# A nanobody against a Lachnospiraceae HPr family protein

This site asks a binder to deal with grease and charge side by side. The target, an HPr family phosphocarrier protein from Lachnospiraceae, presents a mostly helical surface on which leucines and methionines lie next to a cluster of glutamates. Covering the first kind of residue sheds water favorably, while covering the second is costly unless polar partners take the water's place.

Target sequence: MKKRPKSRKDAENMISLPLKFDEVESVEEFVNMVKRLDYDVDVKIGQCVFDAKSLMSVLMIAGNPDAVVEAHTNDIEAFKKKFKDYLQ

Starting nanobody: EVQLVESGGGLVQPGGSLRLSCAASGFTVNKAVMSWVRQAPGKGLEWVATIFGKRGTIDYVDSVKGRFTISRDNAKKSLYLQMNSLRAEDTAVYYCAKLDLKGVLELSRGQGTLVTVSS

This is the structural model for those sequences.
Amino acid sequence: MKKRPKSRKDAENMISLPLKFDEVESVEEFVNMVKRLDYDVDVKIGQCVFDAKSLMSVLMIAGNPDAVVEAHTNDIEAFKKKFKDYLQ
Amino acid sequence: EVQLVESGGGLVQPGGSLRLSCAASGFTVNKAVMSWVRQAPGKGLEWVATIFGKRGTIDYVDSVKGRFTISRDNAKKSLYLQMNSLRAEDTAVYYCAKLDLKGVLELSRGQGTLVTVSS
């Protein structure tokens, strides 16, 4: 019998990855790539959550070292591969 | 050295229009990410509009969509904000900004131009 703890199971259904932009001009390409996804993506600083499909929202957080991206997908490896240039 | 000088602010009645200008120097305007931001009395900075890099992609905060238009003239090294259908809540000091990753901490902006919307 294989039961996962509820907290561990919840963590496996959500990915939060540290965001990195080398320059502010990269934000446009990142957001365009996110807009093509068929699932939701959020950017977060602490408790503040923003839609990663919004250029203005991502721009506001792009220089913050605490910013993370949260992709609402079960295919974490596909997301990581596609977005590797924006992840720490 | 980056220099930004805003102008065109003033007193206007609700429903009126103003055109803000920003003279820019010290960087390549047509490749930069540039924004208008504003600060209402007693409040923090609010991003209003951004024009991105060489492609010129534009985005606005929802509260000004359909009323404000950002544009730039690369030959004149200038950024503009056409503001139509002005409302009292648009009252603020407006700043032209060149963005980089340090912009959250050290925003490259001018001295600002005051827009007052009042009956």
């Amino acid at each position: 019998m294989k039961k996962r703890p509820k907290s561990r199971k919840d963590a496996e259904n959500m990915i939060s990855l540290p965001l990195k932009f080398d320059e502010v001009e990269s934000v446009e390409e990142f957001v365009n790539m996110v807009k093509r996804l068929d699932y939701d993506v959020d950017v977060k600083i602490g408790q503040c959550v923003f839609d990663a499909k919004s250029l203005m929202s991502v721009l506001m957080i792009a220089g913050n070292p605490d910013a993370v991206v949260e992709a609402h997908t079960n295919d974490i490896e596909a997301f990581k591969k596609k977005f590797k240039d924006y992840l720490q | 050295e980056v220099q930004l000088v805003e102008s065109g602010g003033g007193l206007v009645q609700p429903g009126g229009s103003l055109r803000l200008s920003c003279a820019a120097s010290g960087f390549t305007v047509n490749k930069a990410v540039m924004s208008w931001v504003r600060q209402a009395p007693g409040k923090g900075l609010e991003w209003v509009a951004t024009i991105f890099g060489k492609r010129g992609t534009i985005d606005y905060v929802d509260s000004v969509k359909g009323r404000f238009t950002i544009s730039r003239d690369n030959a004149k090294k200038s950024l503009y904000l056409q503001m139509n259908s002005l409302r009292a809540e648009d009252t603020a000091v407006y700043y032209c900004a060149k963005l980089d990753l340090k912009g959250v901490l050290e925003l490259s902006r001018g001295q600002g131009t005051l827009v007052t919307v009042s009956s």

All structures and binding outcomes here are computed predictions, and none has been measured. Numbering runs sequentially along each chain and follows no antibody scheme. Each variant is made from the current lead and compared with it, beginning with the starting nanobody.

## CDR2 across the target's helices

The first variant has lysine in place of Thr50, a binder residue that rests against target Leu59. Provided this lysine is present, the binder's hold on the target is predicted to loosen. No reliable bound arrangement emerges, so there are no new contacts to read. A long, charged side chain probably sits poorly beside leucine, and Thr50 stays.

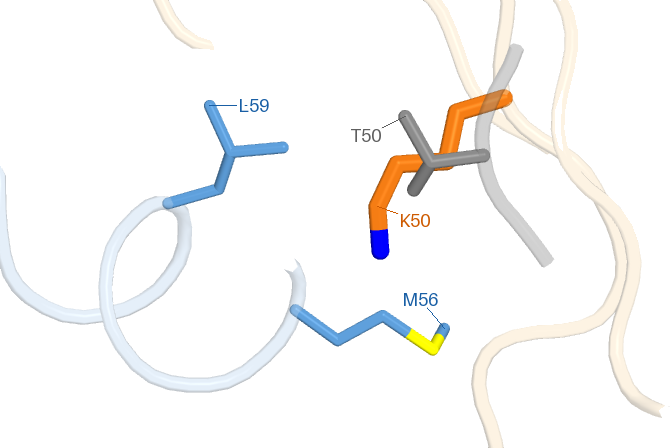
Lysine (orange) in place of Thr50 (gray), with target Met56 and Leu59 in blue. Dashes in these pictures mark polar contacts in a single prediction; the description keeps to bonds found in a majority of the models.

Next comes lysine in place of Asp59, which touches target Leu55 and Met56 and hydrogen-bonds to the Met56 backbone. Binding-wise, the variant is predicted to be impaired. Its placement is uncertain, but lysine reverses the charge and cannot accept a hydrogen bond, and either difference could matter.

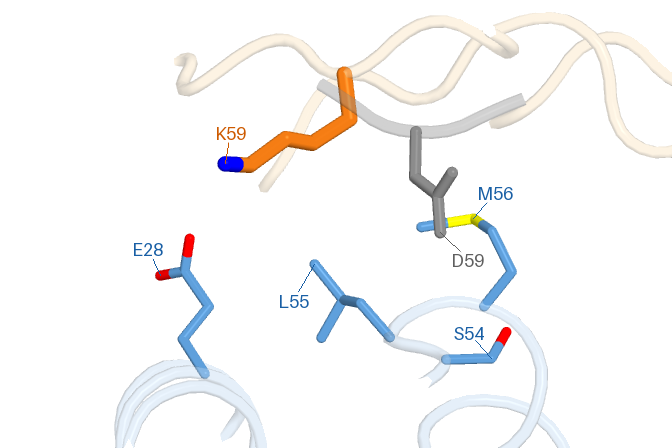
Lysine in place of Asp59, with target Glu28, Ser54, Leu55 and Met56.

Histidine in place of Phe52 alters a ring that lies against target Val27, Glu28, Leu55 and Leu59. Assuming the binder acquires this histidine, the complex is expected to be less stable. The variant finds no dependable position. Those neighbors are mostly hydrocarbon and may leave the ring nitrogens without partners.

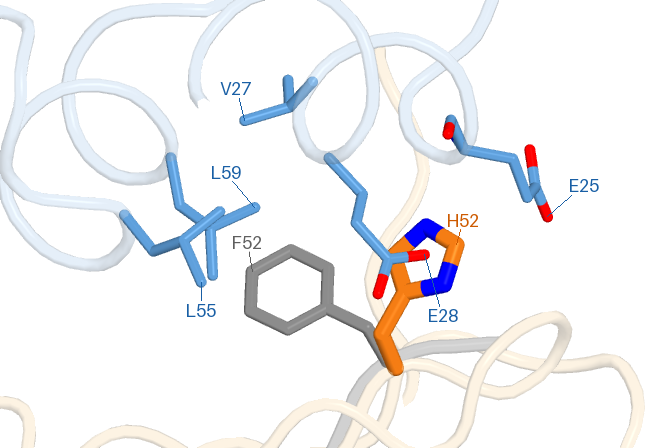
Histidine in place of Phe52, overlaid on the earlier pose, with target Glu25, Val27, Glu28, Leu55 and Leu59.

Tyrosine in place of Phe52 keeps the ring that meets this patch and adds a hydroxyl. With tyrosine present, the modelled hold loosens, and the contacts cannot be assigned with confidence. The hydroxyl plausibly brings polarity and extra length to a spot with little room for either.

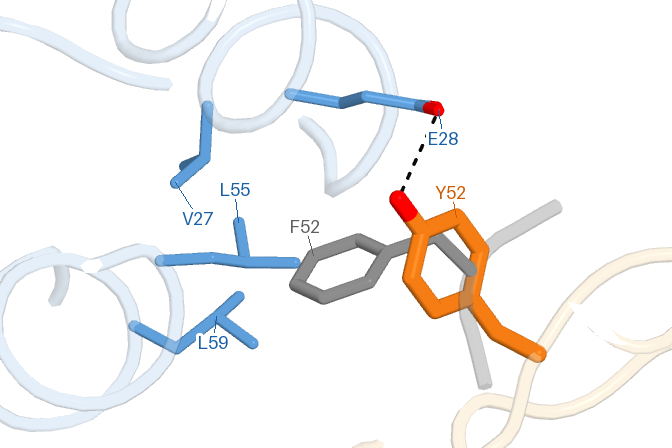
Tyrosine in place of Phe52, with target Val27, Glu28, Leu55 and Leu59.

Glycine in place of Arg55 removes a side chain that leans on target Glu28 and forms a salt bridge with Glu29. Predicted binding is about unchanged. Gly55 only grazes Glu28, and binder Asp59 loses its hydrogen bond to the target backbone. The salt bridge seems to contribute little, as is common when water competes for both charges. The current lead keeps arginine.

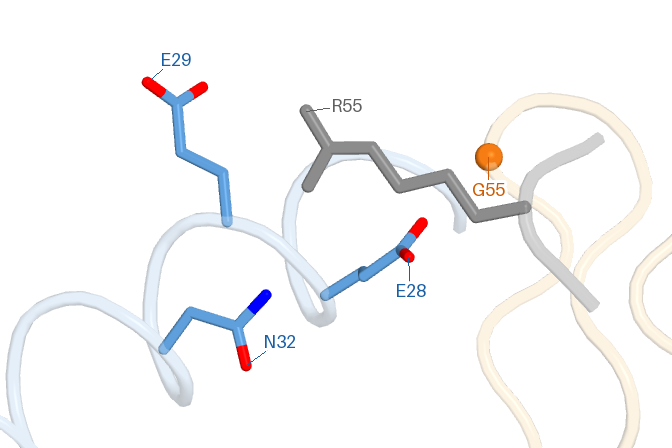
Glycine in place of Arg55, with target Glu28, Glu29 and Asn32.

Leucine in place of Thr50 offers a larger, nonpolar group where threonine meets target Leu59. Assuming this replacement, the computed complex is about as stable as before. Leu50 reaches target Met56 as well as Leu59. However, binder Asp59 gives up its packing and hydrogen bond with Met56, and binder Arg55 no longer rests on target Glu28. The gains and losses may cancel, and leucine is not carried forward.

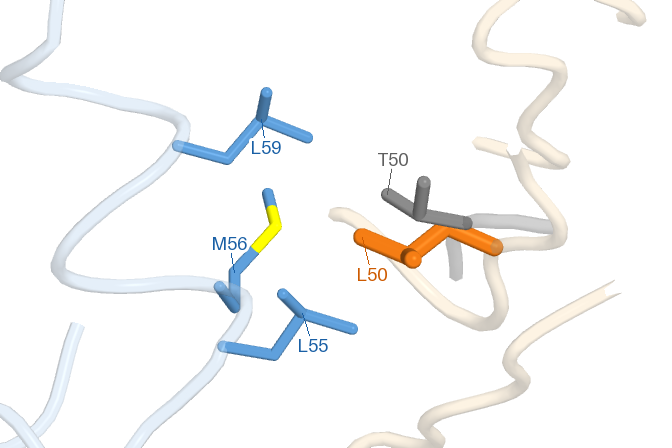
Leucine in place of Thr50, with target Leu55, Met56 and Leu59.

## CDR3 beside target Phe21

This variant puts aspartate in place of Leu101, which nestles among target Phe21, Glu23, Val24 and Ala62. Provided the aspartate is present, the hold is predicted to weaken. No trustworthy complex results. The likely cost is the loss of nonpolar contact, together with a negative charge placed near target Glu23.

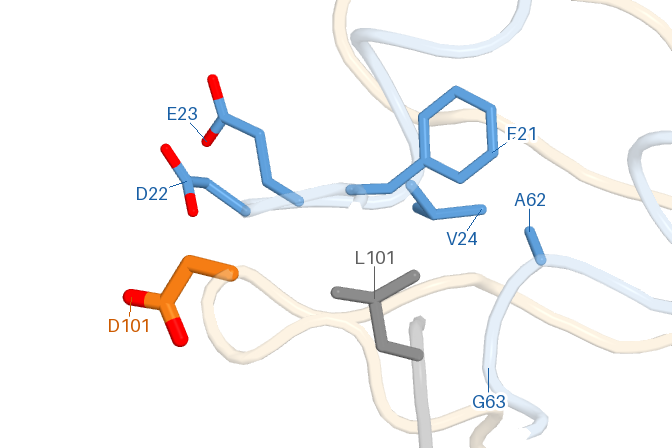
Aspartate in place of Leu101, overlaid on the earlier pose, with target Phe21 through Val24, Ala62 and Gly63.

## CDR2 beside target Leu55

Asparagine in place of Asp59 preserves the shape that meets target Leu55 and Met56 but removes the charge. In terms of predicted binding, the variant is impaired, and its geometry is unresolved. Since the two side chains are so similar in size, the carboxylate itself appears to matter.

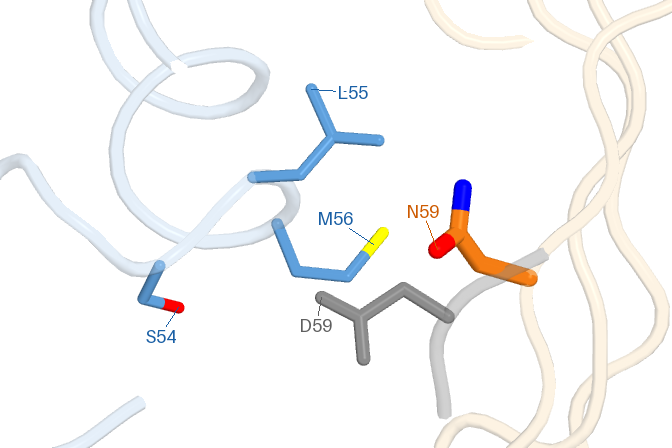
Asparagine in place of Asp59, with target Ser54, Leu55 and Met56.

Asparagine in place of Phe52 trades the ring against target Val27, Glu28, Leu55 and Leu59 for a small amide. If the binder takes this replacement, the complex is expected to lose stability. No clear binding mode appears. As with histidine and tyrosine, a polar group facing a largely nonpolar patch is a possible cause.

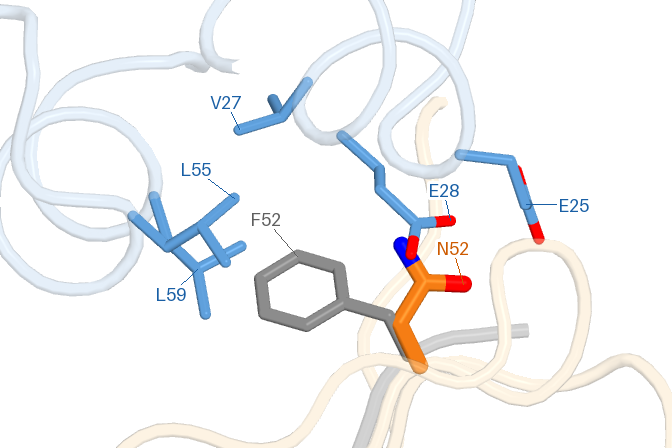
Asparagine in place of Phe52, overlaid on the earlier pose, with target Glu25, Val27, Glu28, Leu55 and Leu59.

Methionine in place of Asp59 sets a flexible, nonpolar chain where aspartate contacts target Leu55 and Met56. With methionine there, the predicted grip slackens, and no settled arrangement is found. Although both neighbors have greasy side chains, hydrophobic contact apparently cannot stand in for the acid.

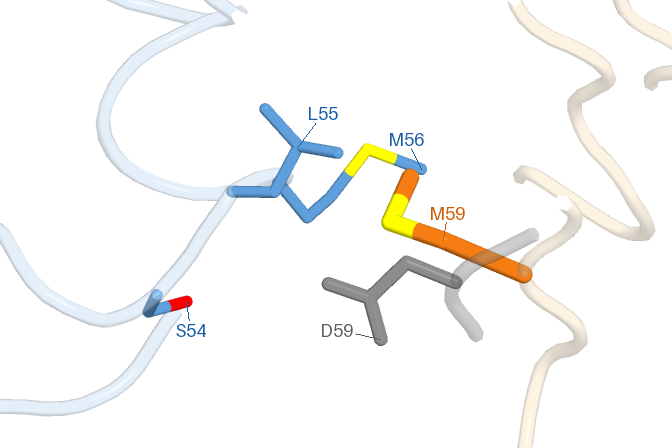
Methionine in place of Asp59, with target Ser54, Leu55 and Met56.

## CDR3 and CDR1

Glycine in place of Glu106 changes a CDR3 residue that has no consistent contact with the target. Binding-wise, the variant is modelled as essentially unchanged. Gly106 makes no lasting contact either. Elsewhere, binder Trp47, Thr50 and Asp59 lose their packing with target Met60, Leu59 and Leu55, respectively, and the contacts do not explain why this costs so little. Glu106 stays.

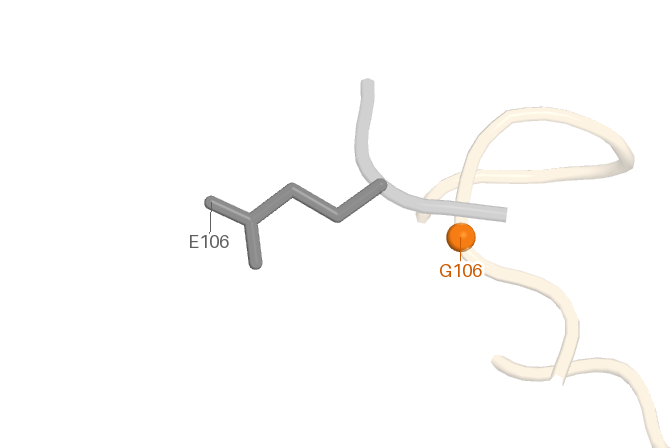
Glycine in place of Glu106, with no target residue near enough to draw.

In CDR1, tryptophan in place of Val33 greatly enlarges a side chain that touches target Val24 and Glu25. Assuming the binder acquires it, the complex is predicted to be less stable. Its contacts are uncertain, but the indole is probably too bulky for the space that valine fills.

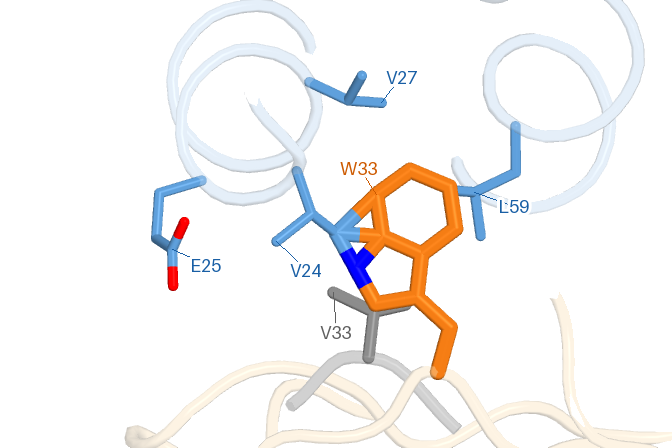
Tryptophan in place of Val33, with target Val24, Glu25, Val27 and Leu59.

## CDR2 from target Met56 to the glutamates

Glycine in place of Asp59 strips away the side chain beside target Leu55 and the Met56 backbone. Provided glycine is present, the modelled hold loosens, without a convincing bound structure. Lysine, asparagine, methionine and glycine all fall short, which suggests a preference for a short acid. The backbone hydrogen bond is unlikely to be the whole reason, since the Gly55 and Leu50 variants lose it without a clear penalty.

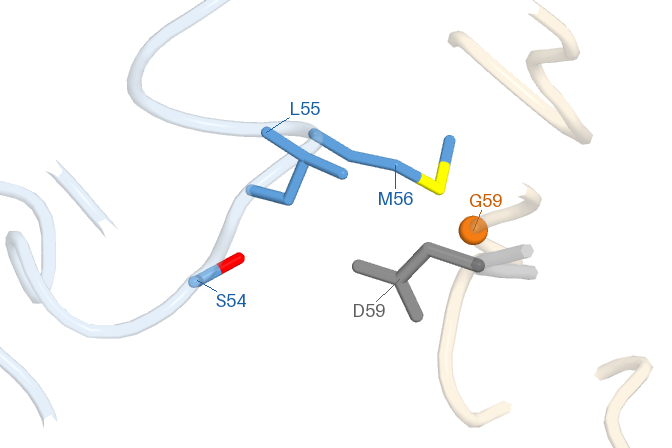
Glycine in place of Asp59, with target Ser54, Leu55 and Met56.

Serine in place of Gly53 adds a small polar side chain at a position with no regular target contact. Binding-wise, the variant is predicted to be improved. Ser53 only brushes target Glu25 and Glu28, but the backbone of neighboring binder Lys54 gains a hydrogen bond to Glu28. Serine is less flexible than glycine and may steady the loop in a shape that suits this glutamate. The variant becomes the current lead.

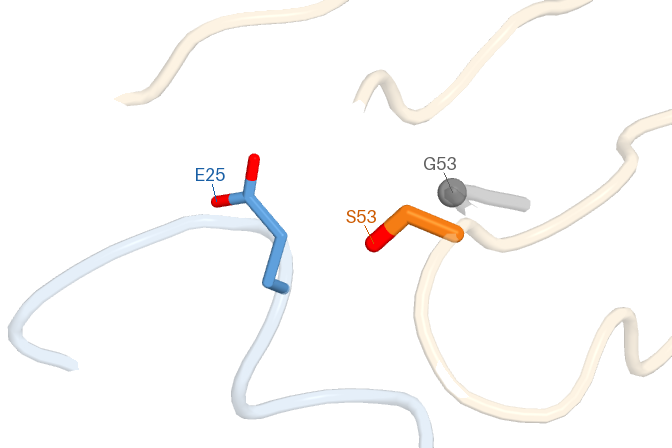
Serine in place of Gly53, with target Glu25.

On the Ser53 lead comes aspartate in place of Arg55. Here the arginine lies against target Glu28, hydrogen-bonds to it through the binder backbone, and pairs with target Glu29, while sitting near the like charge of target Arg36. Assuming this replacement, the complex is predicted to be far less stable, and no credible placement is found. Glycine was tolerated here in the starting design, so repulsion from the glutamates is a likelier cause than the missing salt bridge.

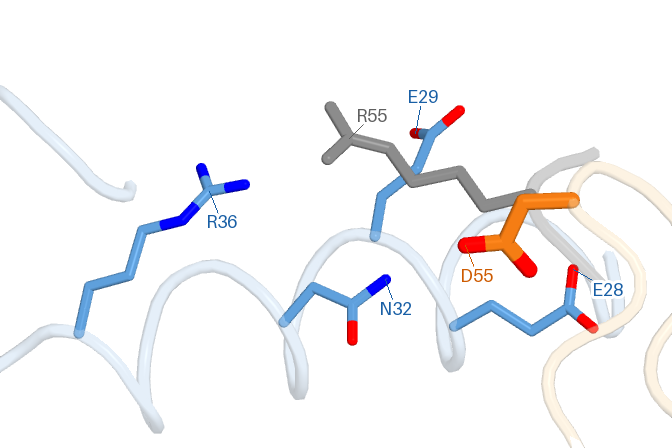
Aspartate in place of Arg55, with target Glu28, Glu29, Asn32 and Arg36.

Leucine in place of Lys54 changes the residue whose backbone now bonds to target Glu28. With leucine present, the hold is expected to loosen. The new contacts are unresolved, and a backbone bond alone does not explain a side-chain preference. Lysine's positive charge may complement this acidic surface in a way that leucine cannot.

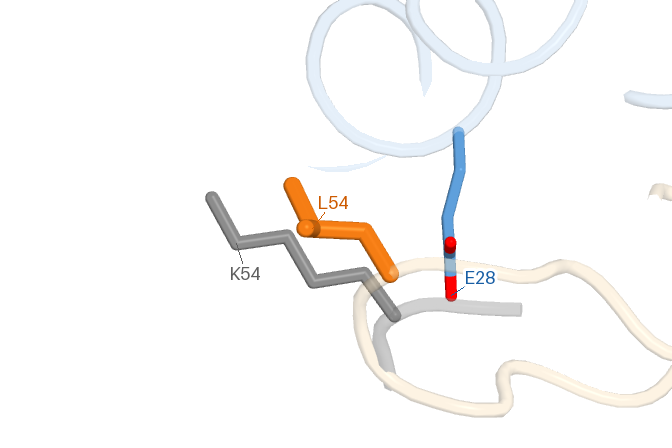
Leucine in place of Lys54, with target Glu28.

Alanine in place of Phe52, also on the Ser53 lead, leaves a methyl group where the ring meets target Val27, Glu28, Leu55 and Leu59. Predicted binding is greatly improved. Ala52 touches only Glu28, while binder Val33 now reaches target Leu59. Removing the ring may let the surfaces settle together without introducing a polar group, as histidine, tyrosine and asparagine do. Alanine is tested only alongside Ser53 and may depend on it. Both replacements are kept.

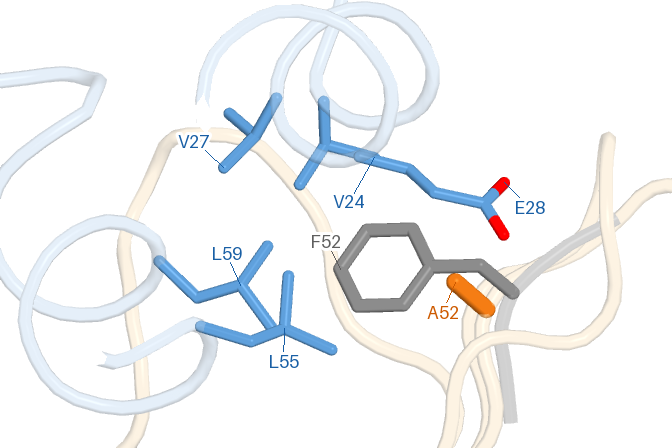
Alanine in place of Phe52, with target Val24, Val27, Glu28, Leu55 and Leu59.

## The whole interface

The best design carries alanine in place of Phe52 and serine in place of Gly53. It is predicted to bind far better than the starting nanobody, though its modelled interface is only moderately certain.

Final nanobody: EVQLVESGGGLVQPGGSLRLSCAASGFTVNKAVMSWVRQAPGKGLEWVATIASKRGTIDYVDSVKGRFTISRDNAKKSLYLQMNSLRAEDTAVYYCAKLDLKGVLELSRGQGTLVTVSS

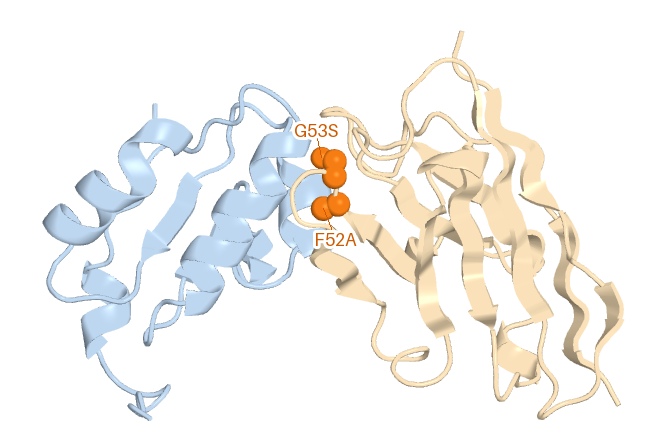
The final complex, with the target in pale blue, the binder in pale orange, and the Ala52 and Ser53 side chains as orange spheres.

The predictions favor a CDR2 loop that closes around target Glu28. The backbone of binder Lys54, Arg55, Gly56 and Thr57 hydrogen-bonds to this glutamate, and the Thr57 side chain bonds to target Glu28 and Asn32. A small nonpolar residue at binder position 52 and serine at 53 appear to support that fit. Positive charge suits the surroundings: Lys54 pairs with target Glu23 and Arg55 with target Glu29, although the arginine is dispensable in the starting design.

On the nonpolar surface, the modelled binder uses modest hydrophobic side chains at Val33, against target Val24 and Leu59, and at Leu101, beside target Phe21 and Ala62. Binder position 50 accepts threonine or leucine, and position 59 prefers aspartate over every alternative tried. Binder Trp47, Leu99 and Val104 cover target Met56, Leu59 and Met60, respectively, but no variant tests them.

In the binder, the predictions disfavor great bulk at 33, lysine at 50, polar groups at 52, leucine at 54, loss of the acid at 59, and negative charge at 101 or, most strongly, at 55.